# A minibinder across the strands and loops of a hotdog fold thioesterase

The surface covered by this binder lay on a hotdog fold thioesterase from an unclassified Actinomyces. It was formed mainly by two stretches of strand and loop, one presenting arginine, aspartate and histidine, the other including glutamine, proline and valine. The outcomes below reflect the predicted quality of the interface, and neither they nor the structures were checked by experiment.

Target sequence: MSQALPPGSAGGPCRPVPSGPGAERWEDRERATLMETLGMRVVRRDAHHTVVTMPVDRALQVVGILHGGASAALIETAASVAAREAAPEGLVPVGAELQVSHLRPVSQGTVRAVTQPLHVGRRTTVYEVRVTDVSEHLVARGTLRSLYVPHP

Starting binder, 88 residues: ETIYKYEGYIEAREGEIRITISAFQEEDRISLSAIAYDEDGDSIRTAYRERIPLASPEAIHEAAERKAKDLLKDRGGERVRLRRIPVR

In silico complex, binder last:
């Protein structure tokens, strides 16, 4: 969970970019983000293979199944974590294009997003992400194209 | 859980190709994943997970070297130099 402070009015504290060895520094920034809001947990943080889980019960749509927008957020998050692990020094990924297919409803339990690199370059990445339920049924699948930009 | 990461090079017909490899444990198996890069730093190949039995650190290193050679066999990939780097 990241140690990002809640967004406040102008003048809120700003944390410097994590640098050097320290994957837990990015975890510290994950608090007070959409990841915390939706209960996402990064199980494996690796440019080759990132795994993120998310409980369903925080993200239901009005008819009681996982909101497709929450699946999309999970896909973007998992792909972004993987891209960050592959980032050239001084650069961070920002999402440029997200595609999601919603394939199966799920109404309870936990979903699991797993990334696969399709392209990892100096300026861009493309990650495929597959989202499965606890029975390993494919719930959603997508891709994220990210751009590497200098970290502010 | 990622247990080892490797970075290095393989000598191929067009010259040295940079390679990264992650080894991670899934239940009772080790999965290996490799990415090869061109001279501009863009990936030219990715090899999705190959699963091997649990093994000593030395055996995993040798498996990583074999995966690097196999990934680039069609380009004459031969001599591999991989070093283990810290896992975060």
């Amino acid at each position: 969970m990241s140690q990002a402070l809640p967004p406040g009015s102008a003048g809120g504290p700003c944390r410097p970019v994590p640098s050097g060895p320290g994957a837990e520094r990015w975890e510290d920034r994950e608090r007070a983000t959409l990841m915390e809001t939706l209960g996402m947990r990064v199980v494996r943080r690796d440019a080759h293979h990132t795994v993120v889980t998310m409980p369903v019960d925080r993200a239901l749509q009005v008819v009681g199944i996982l909101h497709g927008g929450a699946s999309a957020a999970l896909i973007e998050t998992a792909a972004s974590v993987a891209a960050r692990e592959a980032a050239p020094e001084g650069l961070v990924p920002v999402g440029a294009e997200l595609q999601v297919s919603h394939l199966r409803p799920v109404s309870q339990g936990t979903v699991r997003a797993v990334t696969q690199p399709l392209h990892v370059g100096r300026r861009t990445t493309v990650y495929e992400v597959r989202v499965t339920d606890v029975s390993e049924h494919l719930v959603a699948r997508g891709t994220l194209r990210s751009l590497y930009v200098p970290h502010p | 859980e990622t247990i080892y990461k490797y970075e290095g090079y393989i000598e191929a017909r067009e010259g040295e190709i940079r390679i990264t490899i992650s080894a991670f444990q899934e239940e009772d198996r080790i999965s290996l994943s490799a990415i090869a890069y061109d001279e501009d730093g863009d990936s030219i190949r990715t090899a999705y997970r190959e699963r091997i039995p649990l093994a000593s650190p030395e055996a995993i290193h040798e498996a990583a070297e074999r995966k690097a050679k196999d990934l680039l066999k069609d380009r004459g990939g031969e001599r591999v130099r991989l070093r283990r780097i810290p896992v975060r």

Each round introduced mutations into the parent sequence, meaning the best design up to that point.

## The sheet over target His48

Round 1 put valine in place of Ile21, alanine in place of Ser33 and glutamate in place of Tyr48. Predicted binding was essentially unchanged, so the parent sequence stayed. Ala33 still rested against target His48 but lost the serine's hydrogen bonds, and Glu48 only grazed target Gln116. New hydrogen bonds may have compensated, from binder Thr20 and Ser22 to His48 and from the binder's Ala47 backbone to Gln116.

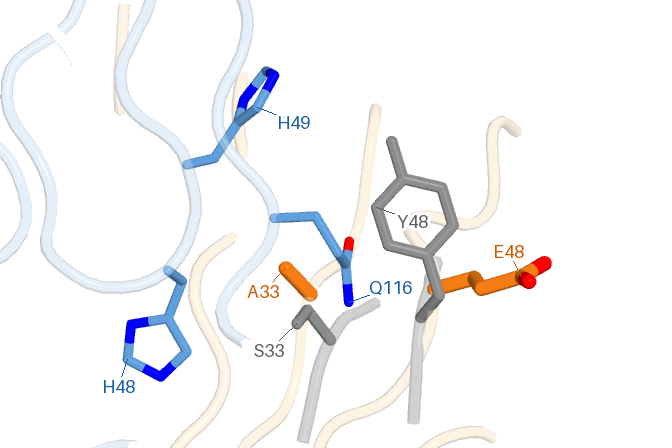
Glutamate in place of Tyr48 and alanine in place of Ser33, with old side chains gray, new ones orange, and target His48, His49 and Gln116 blue. Throughout, dashed lines are the polar contacts of just the one model drawn; the discussion ignores those that don't recur across predictions.

With glycine in place of Ala47, round 2 came out ahead in the prediction and became the parent sequence. Neither residue touched the target consistently, but the pose shifted, perhaps because glycine allows more backbone freedom. Binder Thr20 and Ser22 gained hydrogen bonds to target His48 as Ser33 lost some, and binder Glu26 moved its salt bridge from target Arg44 to Arg112.

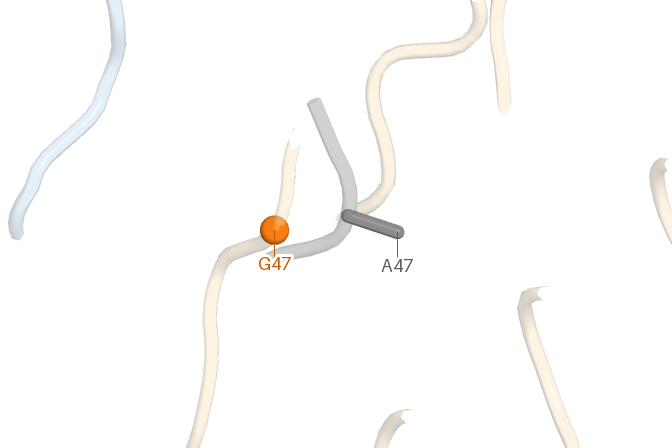
Glycine in place of Ala47, with no target residue near enough to draw.

Round 3 combined methionine in place of Glu1, serine in place of Glu16, alanine in place of Ser22 and valine in place of Ser33. The modelled interaction got stronger, and all four were kept. Met1 packed against target Arg44 and Val33 against target His48 and Pro117, while position 16 stayed off the interface. Ala22 gave up hydrogen bonds to target Asp46 and His48, a loss perhaps outweighed by the added packing and by new bonds from the binder's backbone to target Gln116.

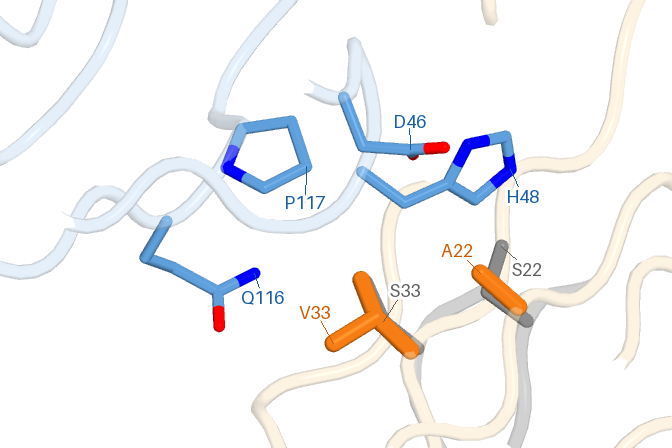
Valine in place of Ser33 and alanine in place of Ser22, beside target Asp46, His48, Gln116 and Pro117.

## Around target Arg44 and His49

Aspartate in place of Ile21, phenylalanine in place of Glu26 and alanine in place of Arg88 made round 4 underperform badly in silico. No reliable binding pose emerged. Phenylalanine could not reproduce Glu26's salt bridge to target Arg112 or its hydrogen bond to target His49, and a charge at position 21 may have disturbed the binder's core.

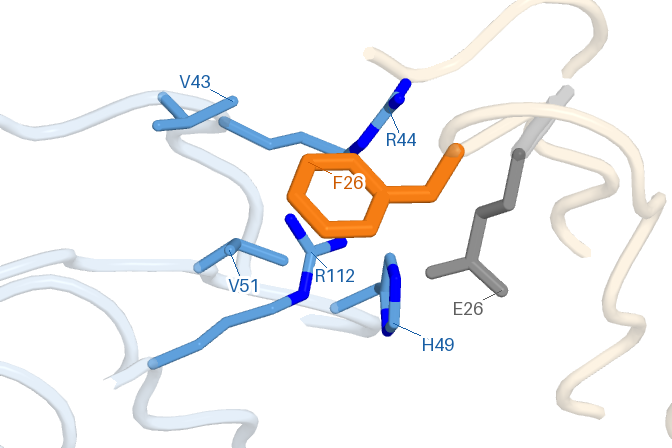
Phenylalanine in place of Glu26, laid onto the earlier pose near target Arg44, His49 and Arg112.

Round 5 tried isoleucine in place of Ala22, tyrosine in place of Phe24, lysine in place of Tyr48 and glycine in place of Arg49. The set was computed to be highly unfavorable, and the binder could not be placed with confidence. Ala22 had sat against target His48, and Phe24 against target Arg44, Asp46 and His49, so crowding is one possible cause.

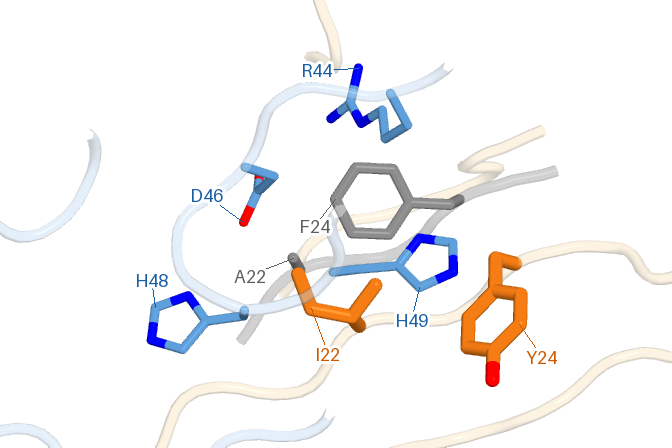
Tyrosine in place of Phe24 and isoleucine in place of Ala22, with target Arg44, Asp46, His48 and His49.

In round 6, valine in place of Ile21, glutamate in place of Ser31 and valine in place of Arg49 gave stronger predicted binding and were carried forward. Glu31 formed a salt bridge with target Arg44, where serine had made no lasting contact. Val49 traded a backbone hydrogen bond to target Gln116 for packing against target His49, while Val21 remained peripheral. Adding an acid and removing a base plausibly suited the neighborhood of Arg44.

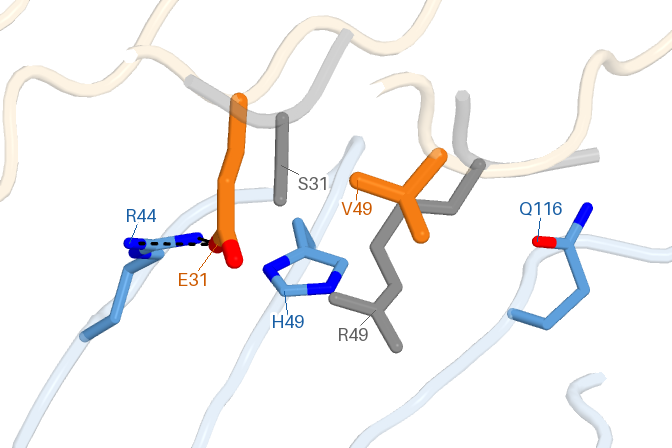
Valine in place of Arg49 and glutamate in place of Ser31, with target Arg44, His49 and Gln116.

## From the histidines to the target's Gly121 loop

Round 7 placed serine in place of Ala22, alanine in place of Val33 and asparagine in place of Asp42. It outperformed the parent sequence in silico and replaced it. Ser22 regained hydrogen bonds to target Asp46 and His48, Ala33 stayed against His48, and binder Tyr37 settled onto target Val120. Asn42 lost the salt bridge to target Arg122 but still bonded to its backbone and lay against target Gly121. The gain could not be assigned to any one mutation.

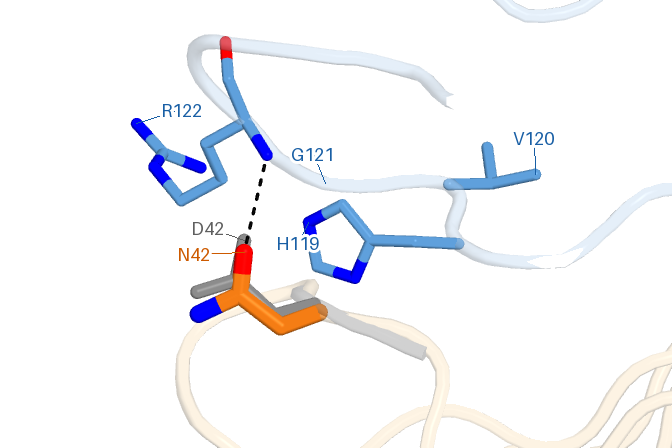
Asparagine in place of Asp42, beside target His119, Val120, Gly121 and Arg122.

Round 8, with arginine in place of Tyr9, arginine in place of Val49 and isoleucine in place of Leu54, came out far behind in the prediction. Arg49 hydrogen-bonded to target His49 but brought its positive charge close to target Arg44, suggesting repulsion. Positions 9 and 54 lay off the interface, though they could have affected the fold.

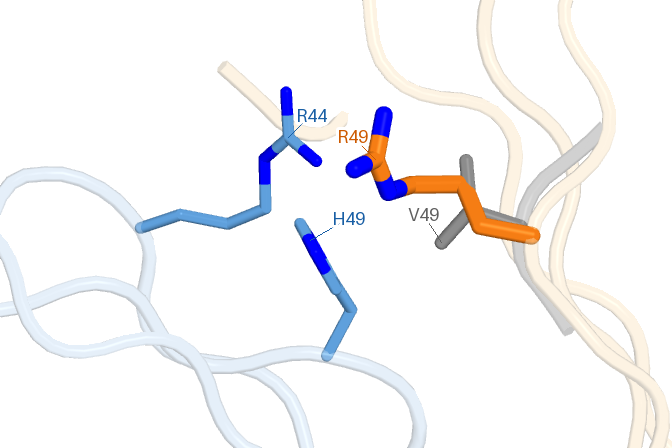
Arginine in place of Val49, near target Arg44 and His49.

Round 9 introduced isoleucine in place of Glu31, glutamine in place of Tyr37 and valine in place of Asn42. Predicted binding was much weaker. Ile31 reached target His49 but forfeited the salt bridge to target Arg44, Gln37 scarcely met target Val120, and Val42 lost the hydrogen bond to the target's Arg122 backbone. Any of these losses could have contributed.

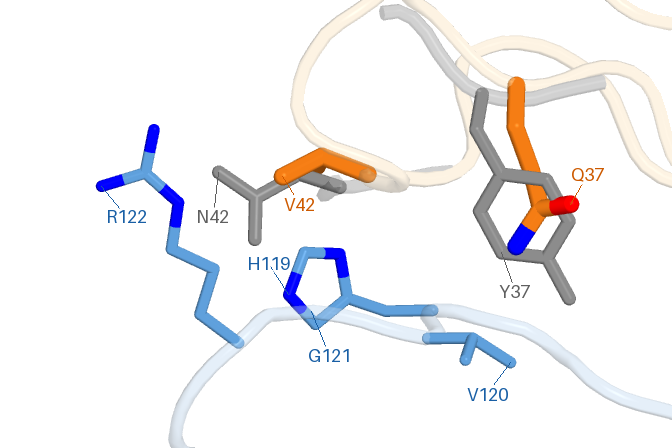
Valine in place of Asn42 and glutamine in place of Tyr37, with target His119 through Arg122.

Round 10 used arginine in place of Phe24, tyrosine in place of Ile35, tryptophan in place of Gly41 and tyrosine in place of Thr46. The modelled interaction got far weaker, leaving no trustworthy pose. Ile35 and Thr46 had both fitted against target Pro117, where aromatic rings may have been too large, and Arg24 would have put a positive charge beside target Arg44.

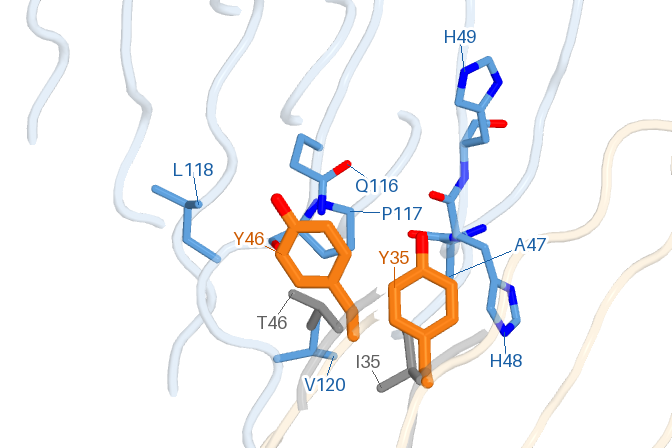
Tyrosines in place of Thr46 and Ile35, laid onto the earlier pose near target His48, Gln116 and Pro117.

Glutamine in place of Glu11, histidine in place of Phe24, aspartate in place of Asn42 and glutamate in place of Tyr48 were computed to be unfavorable in round 11. His24 gained hydrogen bonds to target Arg44 and Asp46 but no longer covered target His49, and Glu48 largely let go of target Gln116. Asp42 kept its bond to the target's Arg122 backbone, and position 11 remained uninvolved. The new polar contacts apparently did not repay the lost aromatic packing.

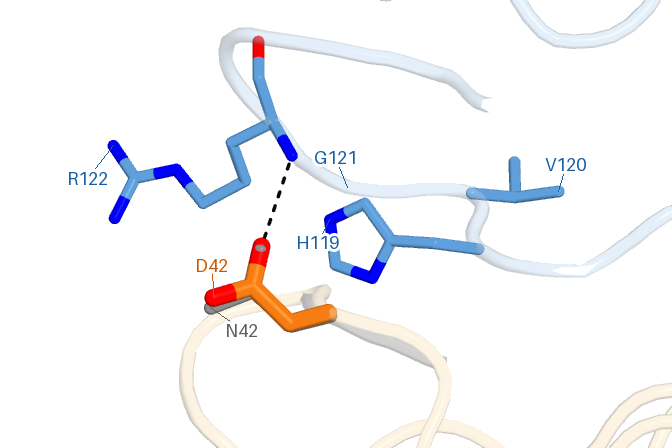
Aspartate in place of Asn42, beside target His119, Val120, Gly121 and Arg122.

Round 12 made a single mutation, asparagine in place of Ser43, and underperformed severely in silico, with no dependable pose. Ser43 had nestled against target Val120, pairing backbone to backbone and also bonding to that backbone through its hydroxyl. The longer amide probably could not fit this close arrangement.

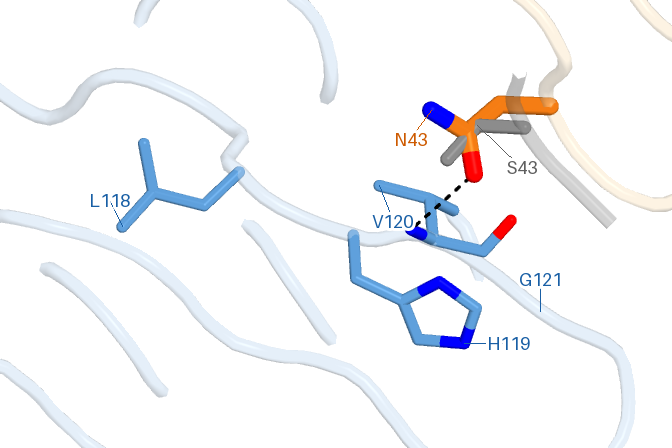
Asparagine in place of Ser43, with target Leu118, His119, Val120 and Gly121.

Round 13 brought arginine in place of Glu11, aspartate in place of Glu26, lysine in place of Arg29 and aspartate in place of Asn42. It came out far behind in the prediction. Glu26 had by then returned to a salt bridge with target Arg44, which the shorter Asp26 hardly reached. Asp42 added a salt bridge to target Arg122 without rescuing the design, and positions 11 and 29 made no persistent contact.

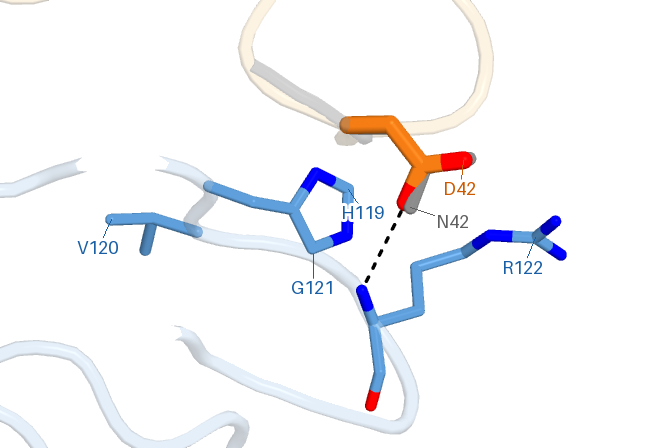
Aspartate in place of Asn42, near target His119 through Arg122.

In round 14, alanine in place of Val21, methionine in place of Asn42, isoleucine in place of Ser43 and phenylalanine in place of Thr46 were computed to be strongly unfavorable. No convincing pose was found. The old side chains at 42, 43 and 46 had hydrogen-bonded to the target backbone at Arg122, Val120 and Pro117, a role their nonpolar replacements presumably left unfilled.

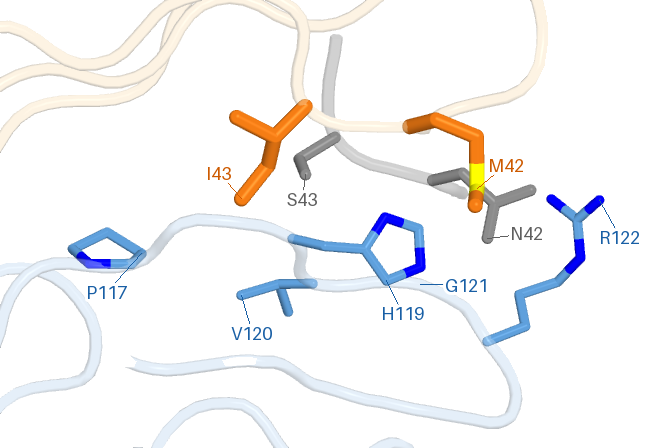
Isoleucine in place of Ser43 and methionine in place of Asn42, with target Pro117 and His119 through Arg122.

## Target Val120, Asp46 and the rim

Round 15 put isoleucine in place of Val21, valine in place of Tyr37, aspartate in place of Asn42 and isoleucine in place of Arg88. Predicted binding was far weaker. Val37 fell short of target Val120, and binder Ser22 lost its hydrogen bond to target His48. Asp42 preserved the asparagine's contacts and the other two positions were marginal, making the missing ring a reasonable suspect.

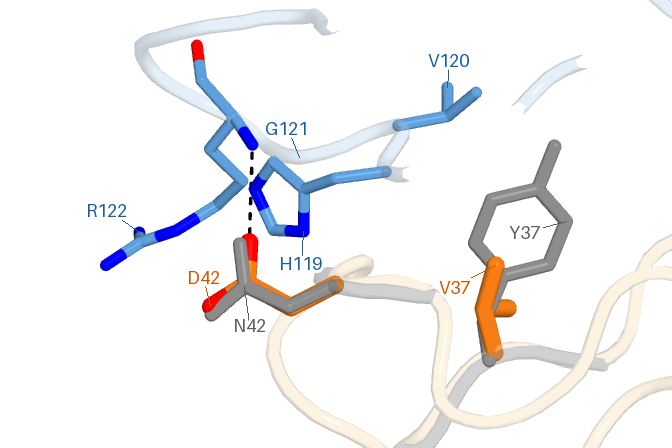
Aspartate in place of Asn42 and valine in place of Tyr37, with target His119 through Arg122.

With asparagine in place of Ser22, phenylalanine in place of Tyr37 and serine in place of Asn42, the modelled interaction got weaker in round 16. Asn22 and Phe37 maintained their predecessors' contacts, but Ser42 lost the hydrogen bond to the target's Arg122 backbone. Binder Thr20 also lost its backbone bond to target His48, and binder Arg51 approached the like charge of target Arg112.

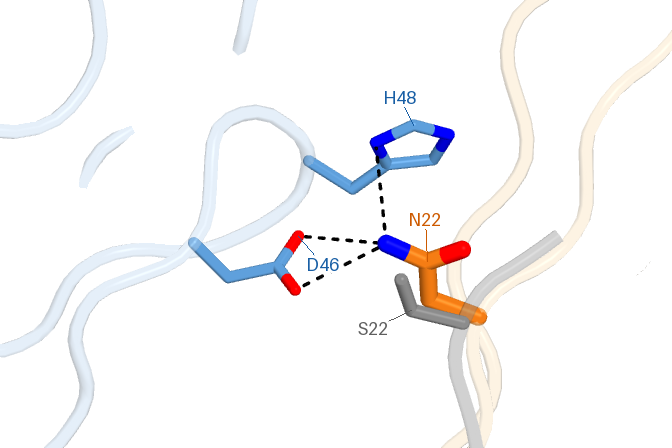
Asparagine in place of Ser22, beside target Asp46 and His48.

Round 17 tested alanine in place of Arg88, which came out level in the prediction and was not adopted. The arginine had only brushed target Gly22 and Ala23, so losing that contact seemed to cost little.

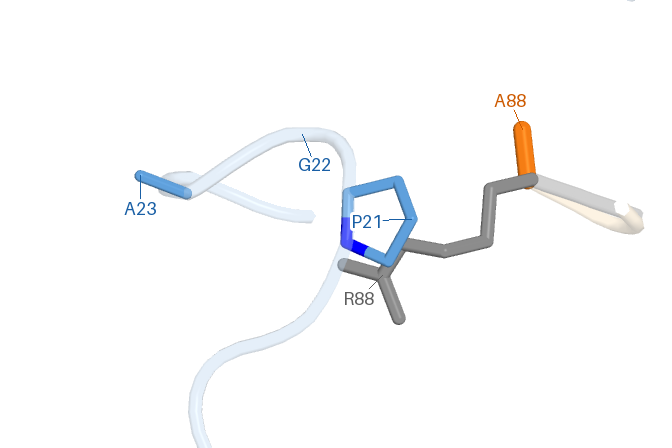
Alanine in place of Arg88, near target Pro21, Gly22 and Ala23.

## The whole interface

The best design was that of round 7, which built on rounds 2, 3 and 6 and far outperformed the start in silico, with a confidently predicted interface.

Final binder: MTIYKYEGYIEAREGSIRITVSAFQEEDRIELAAIAYDEDGNSIRTGYVERIPLASPEAIHEAAERKAKDLLKDRGGERVRLRRIPVR

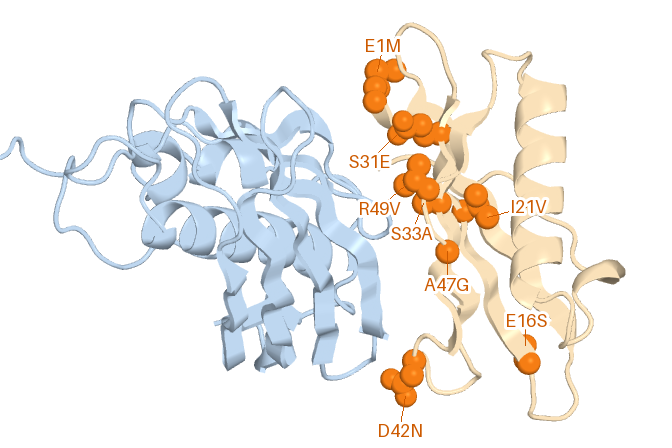
The final complex, with the target pale blue, the binder pale orange and side chains that differ from the start as orange spheres.

The predictions favored small residues over target His48, with hydroxyls at binder positions 20 and 22 and alanine at 33. Around them they favored nonpolar packing: binder Phe24 and Val49 against target His49, Ile35 against target Pro117, and aromatic rings at 37 and 48 against target Val120 and Gln116. Target Arg44 was best met by glutamates at binder positions 26 and 31, and the target backbone from Pro117 to Arg122 by the binder's compact polar Asn42, Ser43 and Thr46.

They disfavored added positive charge near target Arg44, bulky rings over target Pro117, and nonpolar replacements for the side chains that bonded to the target backbone. Most of these preferences were inferred from grouped mutations. The clearest isolated warning was at binder Ser43, where even asparagine sharply weakened predicted binding.